The target is a VOC family protein from Pseudomonadota.

Target sequence: MDKNNIGDMAWLDLTVDDAESVRDFYQQVIGWKSDSVSMGDYEDFVMLSPKGGDAQAGICHARGGNAELPPVWLPYFLVADIDQAVSAVEQNGGAMVTDIKSMGSDRYVIVKDPAGAHCALYYKG

Starting nanobody, numbered sequentially along the chain: QLQLVESGGGLVQAGGSMRLSCAASRGILKKAMGWHRQAPGKQRELVAKIEGDRPNYADSVKGRFTISRDNTKNTVYLQMNSLKVEDTAVYYCAADLIFMGATRWGQGTQVTVSS

This is the structural model for those sequences.
Amino acid sequence: MDKNNIGDMAWLDLTVDDAESVRDFYQQVIGWKSDSVSMGDYEDFVMLSPKGGDAQAGICHARGGNAELPPVWLPYFLVADIDQAVSAVEQNGGAMVTDIKSMGSDRYVIVKDPAGAHCALYYKG
Amino acid sequence: QLQLVESGGGLVQAGGSMRLSCAASRGILKKAMGWHRQAPGKQRELVAKIEGDRPNYADSVKGRFTISRDNTKNTVYLQMNSLKVEDTAVYYCAADLIFMGATRWGQGTQVTVSS
């Protein structure tokens, strides 16, 4: 991703205790398909549109780096500077839900806005 | 599971051209698609990557190779012109599942450039 995408909603992710049962729920309710992603001794899932198989969302276990995440759908918004974004969250009535996390060279954080709604802020490294 | 199948490789003389294709079994939107290569005794290296409509190239292939994608056919292409013996390698298609922290690889196709 490049900096022309700053401010976009780039991903949607859900973290739950039993990702298999929740995957099955969305497959039955909205017709998503899924591919598994190995996390070692468990699997997380990328959810796919029924037609064409384009990626729509992740459904992940609350394990490892995701252990503290709340079970709410998180839109991921791209930011140019994660530290600056966190400062802006705190200055504008929001709060961090997690510490800043890493995925390779990428960094992200779960926050609440002043209304208590959750999202993720994502820095592409 | 997402499967990537490369085709179009083979033997070509130096100075020649070749086009590689990579067919994906899933939609390729929201994925970074790319080509990597591995010469004997060397590590796999990035050749070309396309994110959305923006291509990027390794310095060794700039001006000679062109990556493109057809999202309706879930296919990625690598047009290779002015081939050199140094381009001899197994070429792998890759799809980056960015937000899941995962890369999927094809089985590879051999490109051999003879002098």

All structures and outcomes here are computed predictions, plausible but untested by experiment.

## Variant 1: position 29

Mutating L to G at position 29, in the binder's CDR1, gives a large predicted loss against the starting design. The leucine rests against target D54, and with glycine the binder has no reliable placement. Glycine removes the side chain and loosens the backbone, and either could matter.

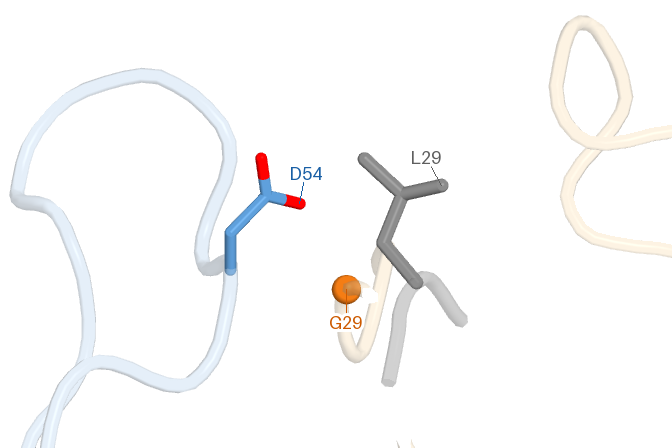
L to G at position 29 beside target D54, with the old side chain in gray, the new residue in orange and the target in blue. Only one of the repeated predictions is pictured each time, with dashes for its possible hydrogen bonds; the text goes by what most predictions agree on, which may be fewer bonds.

## Variant 2: position 29

L to H at position 29 also brings a large predicted loss. Histidine offers bulk to replace the leucine against target D54, yet no convincing complex forms. Its flat, polar ring is probably a poor substitute for a branched hydrocarbon.

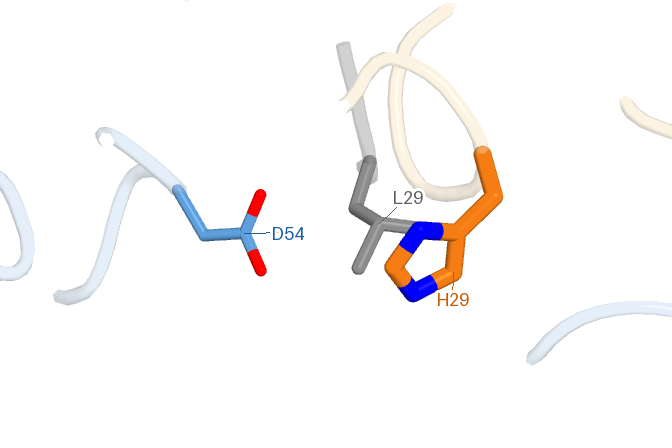
L to H at position 29, with target D54.

## Variant 3: position 29

With L to D at position 29, the predicted loss is again large, and the starting design remains the running best. The binding mode becomes uncertain. Aspartate could repel target D54, but loss of leucine's packing is the simpler explanation for all three replacements.

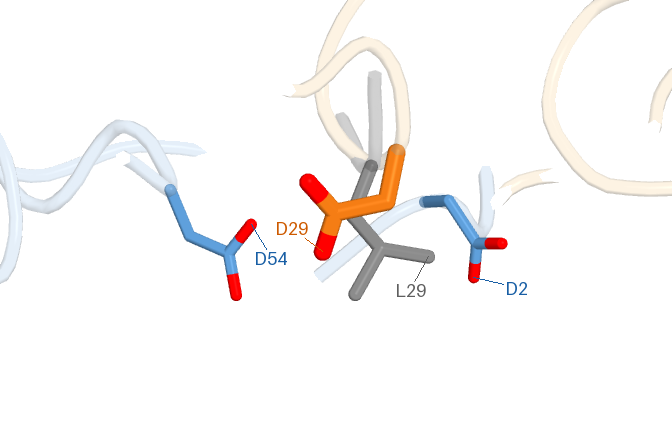
L to D at position 29, with target D2 and D54.

## Variant 4: position 100

In CDR3, M to V at position 100 produces a large predicted loss. Methionine lies against target W11, V37, G58 and C60, a largely nonpolar patch on the strands. The valine variant finds no dependable fit, perhaps because its short, branched side chain cannot reach across that patch.

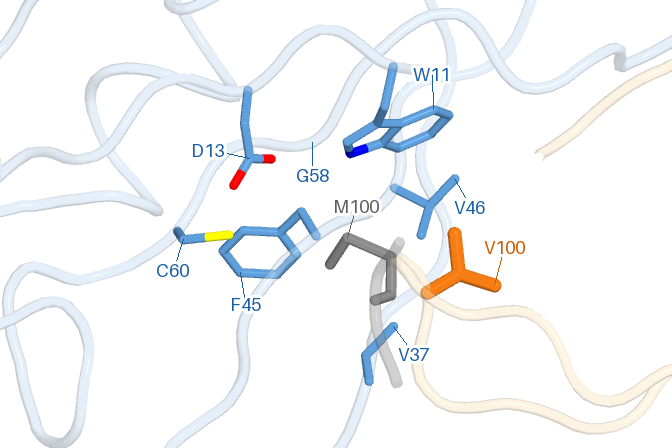
M to V at position 100, with target residues including W11, V37, G58 and C60.

## Variant 5: position 99

F to Y at position 99, in CDR3, yields a predicted gain and becomes the running best. Tyrosine keeps phenylalanine's contacts with target A10, W11 and Y122, adds packing against Y76 and K124, and hydrogen bonds to K124. The hydroxyl appears to supply a polar partner while the ring keeps its seat.

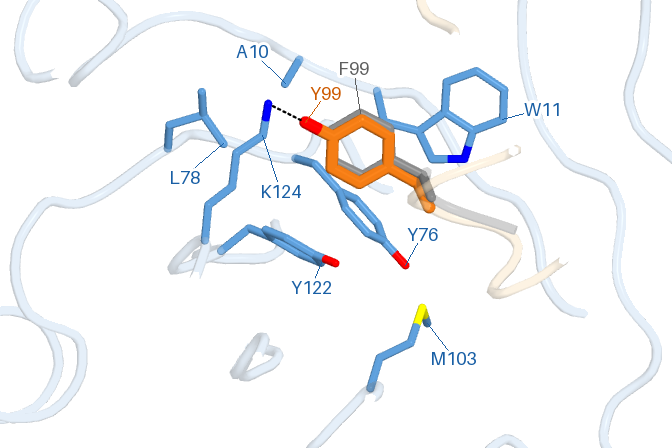
F to Y at position 99, with target residues including A10, W11, Y76, Y122 and K124.

## Variant 6: positions 29 and 51

Combining L to I at position 29 with E to Q at position 51, in CDR2, leads to a large predicted loss. In the running best, binder L29 touches target D54 and binder E51 forms a salt bridge with target K124. The variant cannot be placed reliably, and altered branching, lost charge or both may be responsible.

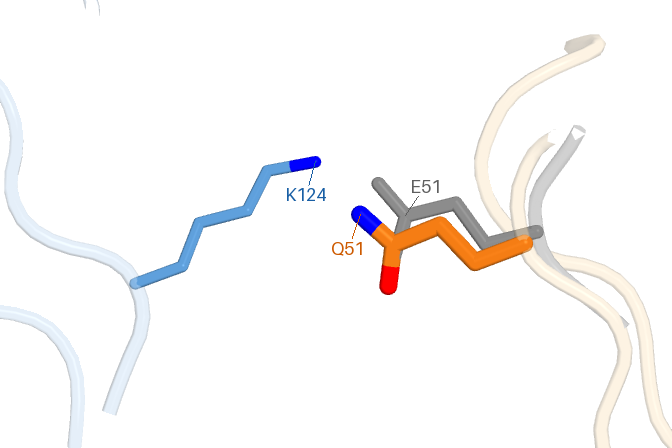
E to Q at position 51, overlaid on the earlier pose near target K124.

## Variant 7: positions 51 and 99

E to N at position 51 and Y to W at position 99 together cause a large predicted loss, with no settled binding mode. Asparagine lacks the charge that pairs with target K124, while tryptophan is bulkier than tyrosine and lacks its hydroxyl. Their separate effects are unknown.

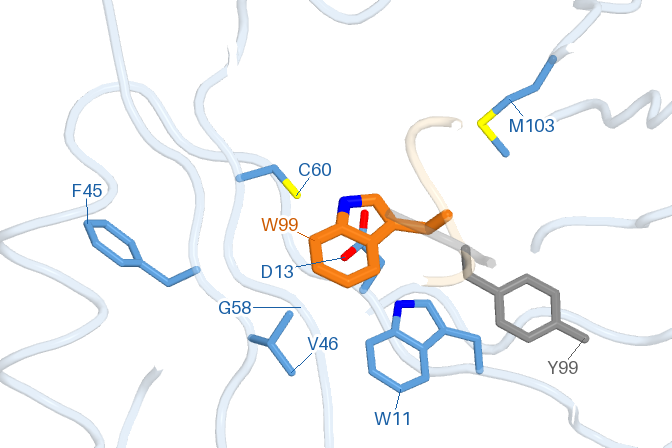
Y to W at position 99, with target residues including W11, F45, V46 and M103.

## Variant 8: position 100

M to W at position 100 results in a large predicted loss. Methionine's contacts with target W11, V37, G58 and C60 give way to an uncertain complex. Since both smaller valine and larger tryptophan fare poorly, the patch seems to suit a slender, flexible chain.

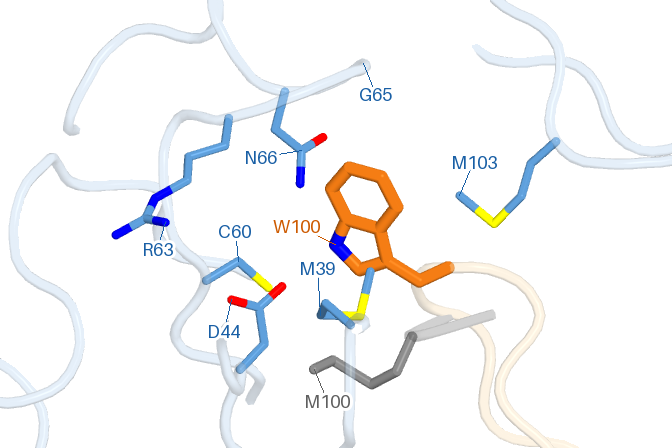
M to W at position 100, with target residues including M39, D44, C60 and R63.

## Variant 9: position 51

For E to G at position 51, the outcome is a large predicted loss. The acid that pairs with target K124 is gone, and the binder's placement is unclear. This single mutation suggests that the salt bridge matters, though extra backbone flexibility could contribute.

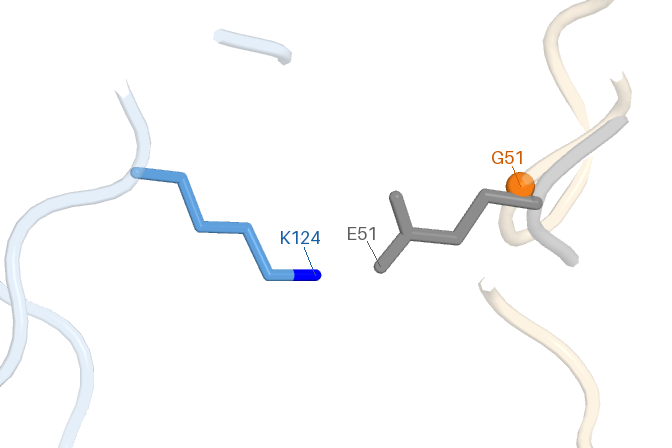
E to G at position 51, overlaid on the earlier pose near target K124.

## Variant 10: position 51

E to W at position 51 likewise gives a large predicted loss and no trustworthy structure for the complex. Bulk does not appear to replace the salt bridge to target K124. Every variant so far that neutralizes this position loses, consistent with a need for negative charge.

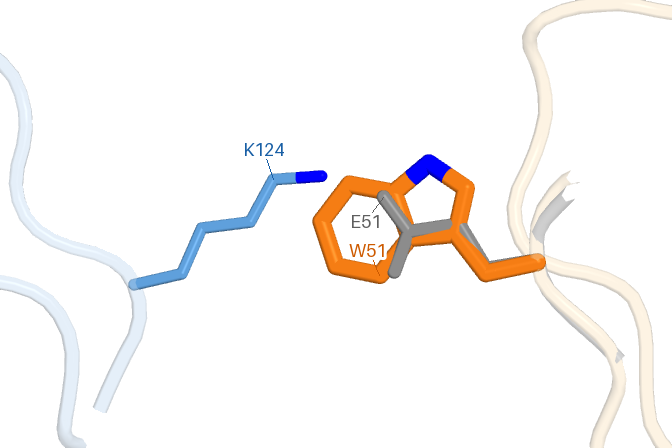
E to W at position 51, overlaid on the earlier pose near target K124.

## Variant 11: position 104

Changing R to S at position 104, in CDR3, brings a predicted gain and is carried forward alongside Y99. Arginine hydrogen bonds to the backbone of target S36, whereas serine makes no lasting contact. Elsewhere, binder L97 now meets target V46. A smaller side chain may let the loop settle into nonpolar packing worth more than the lost bond.

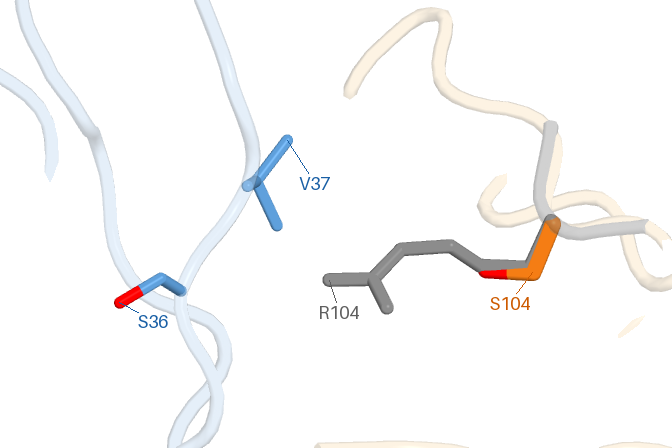
R to S at position 104, with target S36 and V37.

## Variant 12: positions 26 and 51

Pairing R to K at position 26, in CDR1, with E to D at position 51 gives a predicted gain, and both mutations join the running best. Binder K26 keeps the salt bridge to target D35, while its packing moves from D35 and L48 to G53. Binder D51 keeps the salt bridge to target K124 and adds a hydrogen bond to N4.

Binder K30 and L97 also gain contact with target W11, and the K30 backbone bonds to target D2. In exchange, backbone bonds from binder L2 to target D35 and from binder G27 to target G53 disappear, as does binder R54's packing against target D2. Both mutations preserve charge, and neither can be credited alone.

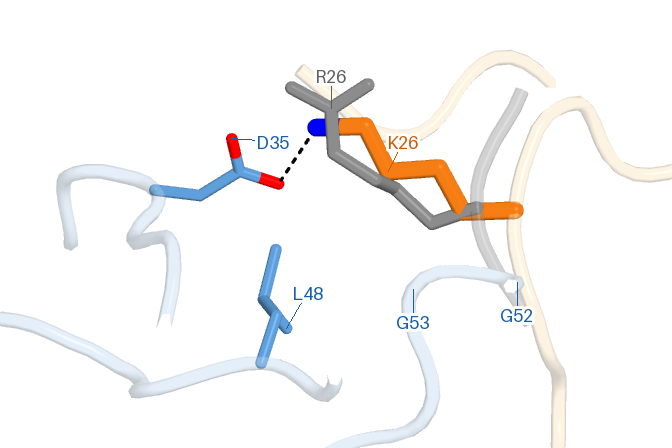
R to K at position 26, with target D35, L48, G52 and G53.

## Variant 13: positions 28 and 101

I to L at position 28, in CDR1, plus G to P at position 101, in CDR3, makes for a large predicted loss. Beforehand, the binder's I28 backbone bonds to target D54 and its G101 grazes target M103. Afterward, no clear arrangement emerges. Proline may restrict CDR3, or leucine may disturb CDR1.

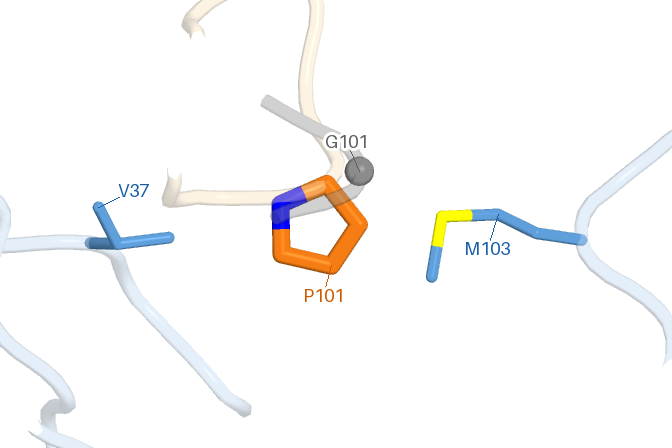
G to P at position 101, overlaid on the earlier pose with target V37 and M103.

## Variant 14: position 27

G to N at position 27, in CDR1, comes out as a large predicted loss. Like glycine, asparagine bonds to the backbone of target G52, and it adds packing against G53 and D54 and a hydrogen bond to D54. Binder K26 and D51 gain contacts too. However, binder I28 and L29 lose their backbone bonds to target D54, and binder A102 leaves target V37. The new contacts seem to displace more valuable ones.

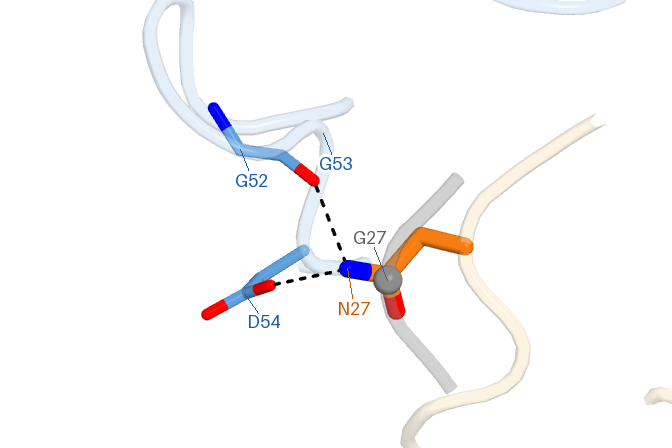
G to N at position 27, with target G52, G53 and D54.

## Variant 15: position 30

Mutating K to I at position 30, in CDR1, incurs a large predicted loss. Lysine lies against target W11 and bonds through its backbone to D2, while isoleucine holds no stable contact. The binder shifts, bringing its L29 to target W11, its L97 to target V37 and its K31 into a salt bridge with target D106. These apparently fail to offset the backbone bonds lost between binder residues 27 to 29 and target G52 and D54.

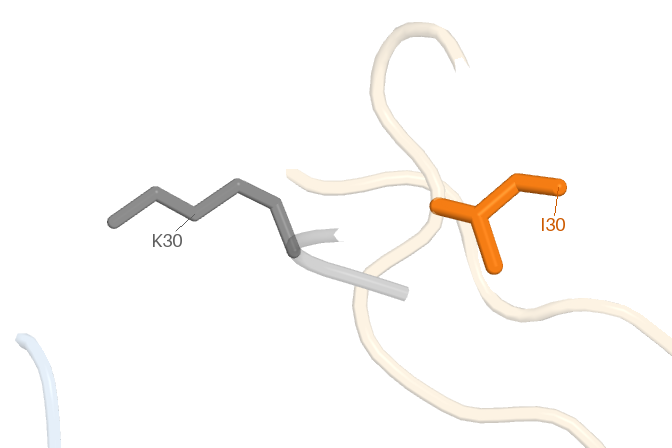
K to I at position 30, with the old binder overlaid on the new pose and no target residue near enough to draw.

## Variant 16: position 28

With I to H at position 28, a large predicted loss follows, and the binder's placement becomes doubtful. Isoleucine bonds to target D54 through its backbone, which histidine could also do, so the contacts alone do not explain the result.

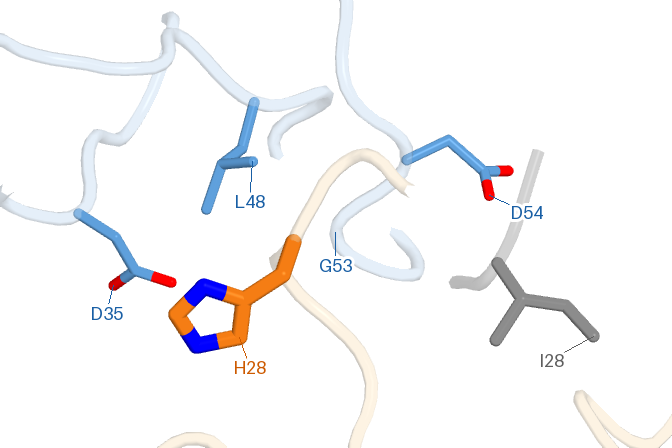
I to H at position 28, overlaid on the earlier pose with target D35, L48, G53 and D54.

## Variant 17: positions 52 and 101

G to N at position 52, in CDR2, and G to N at position 101 jointly produce a large predicted loss. Binder residue 52 goes from brushing target D2, K3 and N4 to brushing G125, and binder N101 packs against target M103. Binder D51 loses its bond to target N4, and binder Y99 loses both its bond and its packing with target K124. Either added side chain could be nudging these residues out of place.

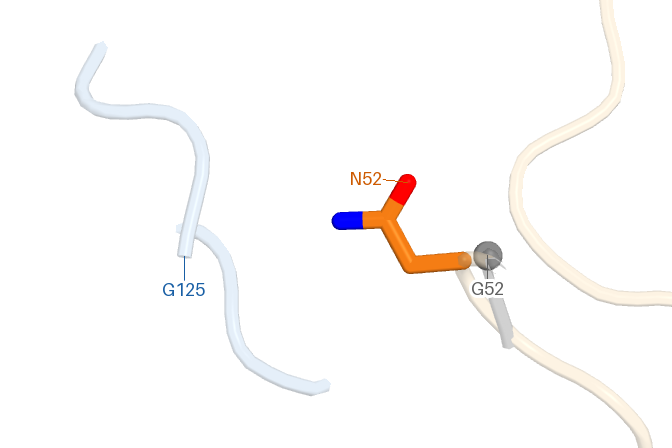
G to N at position 52 near target G125, with the old binder overlaid on the new pose.

## Variant 18: positions 27 and 98

G to S at position 27 with I to Y at position 98, in CDR3, gives a large predicted loss. Binder G27 shares a backbone bond with target G52, and binder I98 sits against target Y122 and K124. The variant has no well-defined fit, possibly because of crowding at either site.

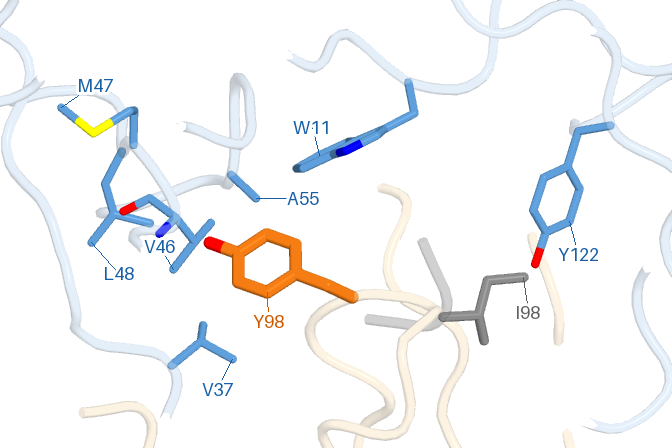
I to Y at position 98, overlaid on the earlier pose with target residues including W11, V46 and Y122.

## The overall best

Variant 12 ranks highest, a large predicted gain over the start. It carries R to K at position 26, E to D at position 51, F to Y at position 99 and R to S at position 104.

Final sequence: QLQLVESGGGLVQAGGSMRLSCAASKGILKKAMGWHRQAPGKQRELVAKIDGDRPNYADSVKGRFTISRDNTKNTVYLQMNSLKVEDTAVYYCAADLIYMGATSWGQGTQVTVSS

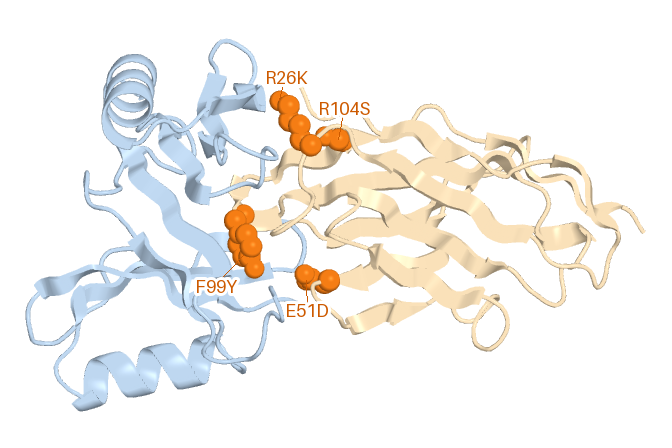
The final complex, with the target pale blue, the binder pale orange and side chains that differ from the start as orange spheres.

## What this target wants

The predictions favor a hydrophobic CDR3, with binder L97, I98, Y99 and M100 covering the surface around target W11, V46 and Y122. Position 99 does best with tyrosine, which also bonds to target K124, and position 100 with flexible methionine. Small serine is preferred to arginine at position 104.

They also favor complementary charges: an acid at binder position 51 facing target K124, and a base at position 26 facing target D35. In CDR1, keeping G27, I28, L29 and K30 appears to preserve backbone bonds to target G52, D54 and D2.

The predictions argue against neutralizing position 51, replacing residues 27 to 30, or putting valine or tryptophan at position 100. Changes to binder G52, I98 and G101 also look risky, though they occur only in paired mutations. Added contacts bring no predicted benefit here when they cost CDR1 its backbone bonds to target D54.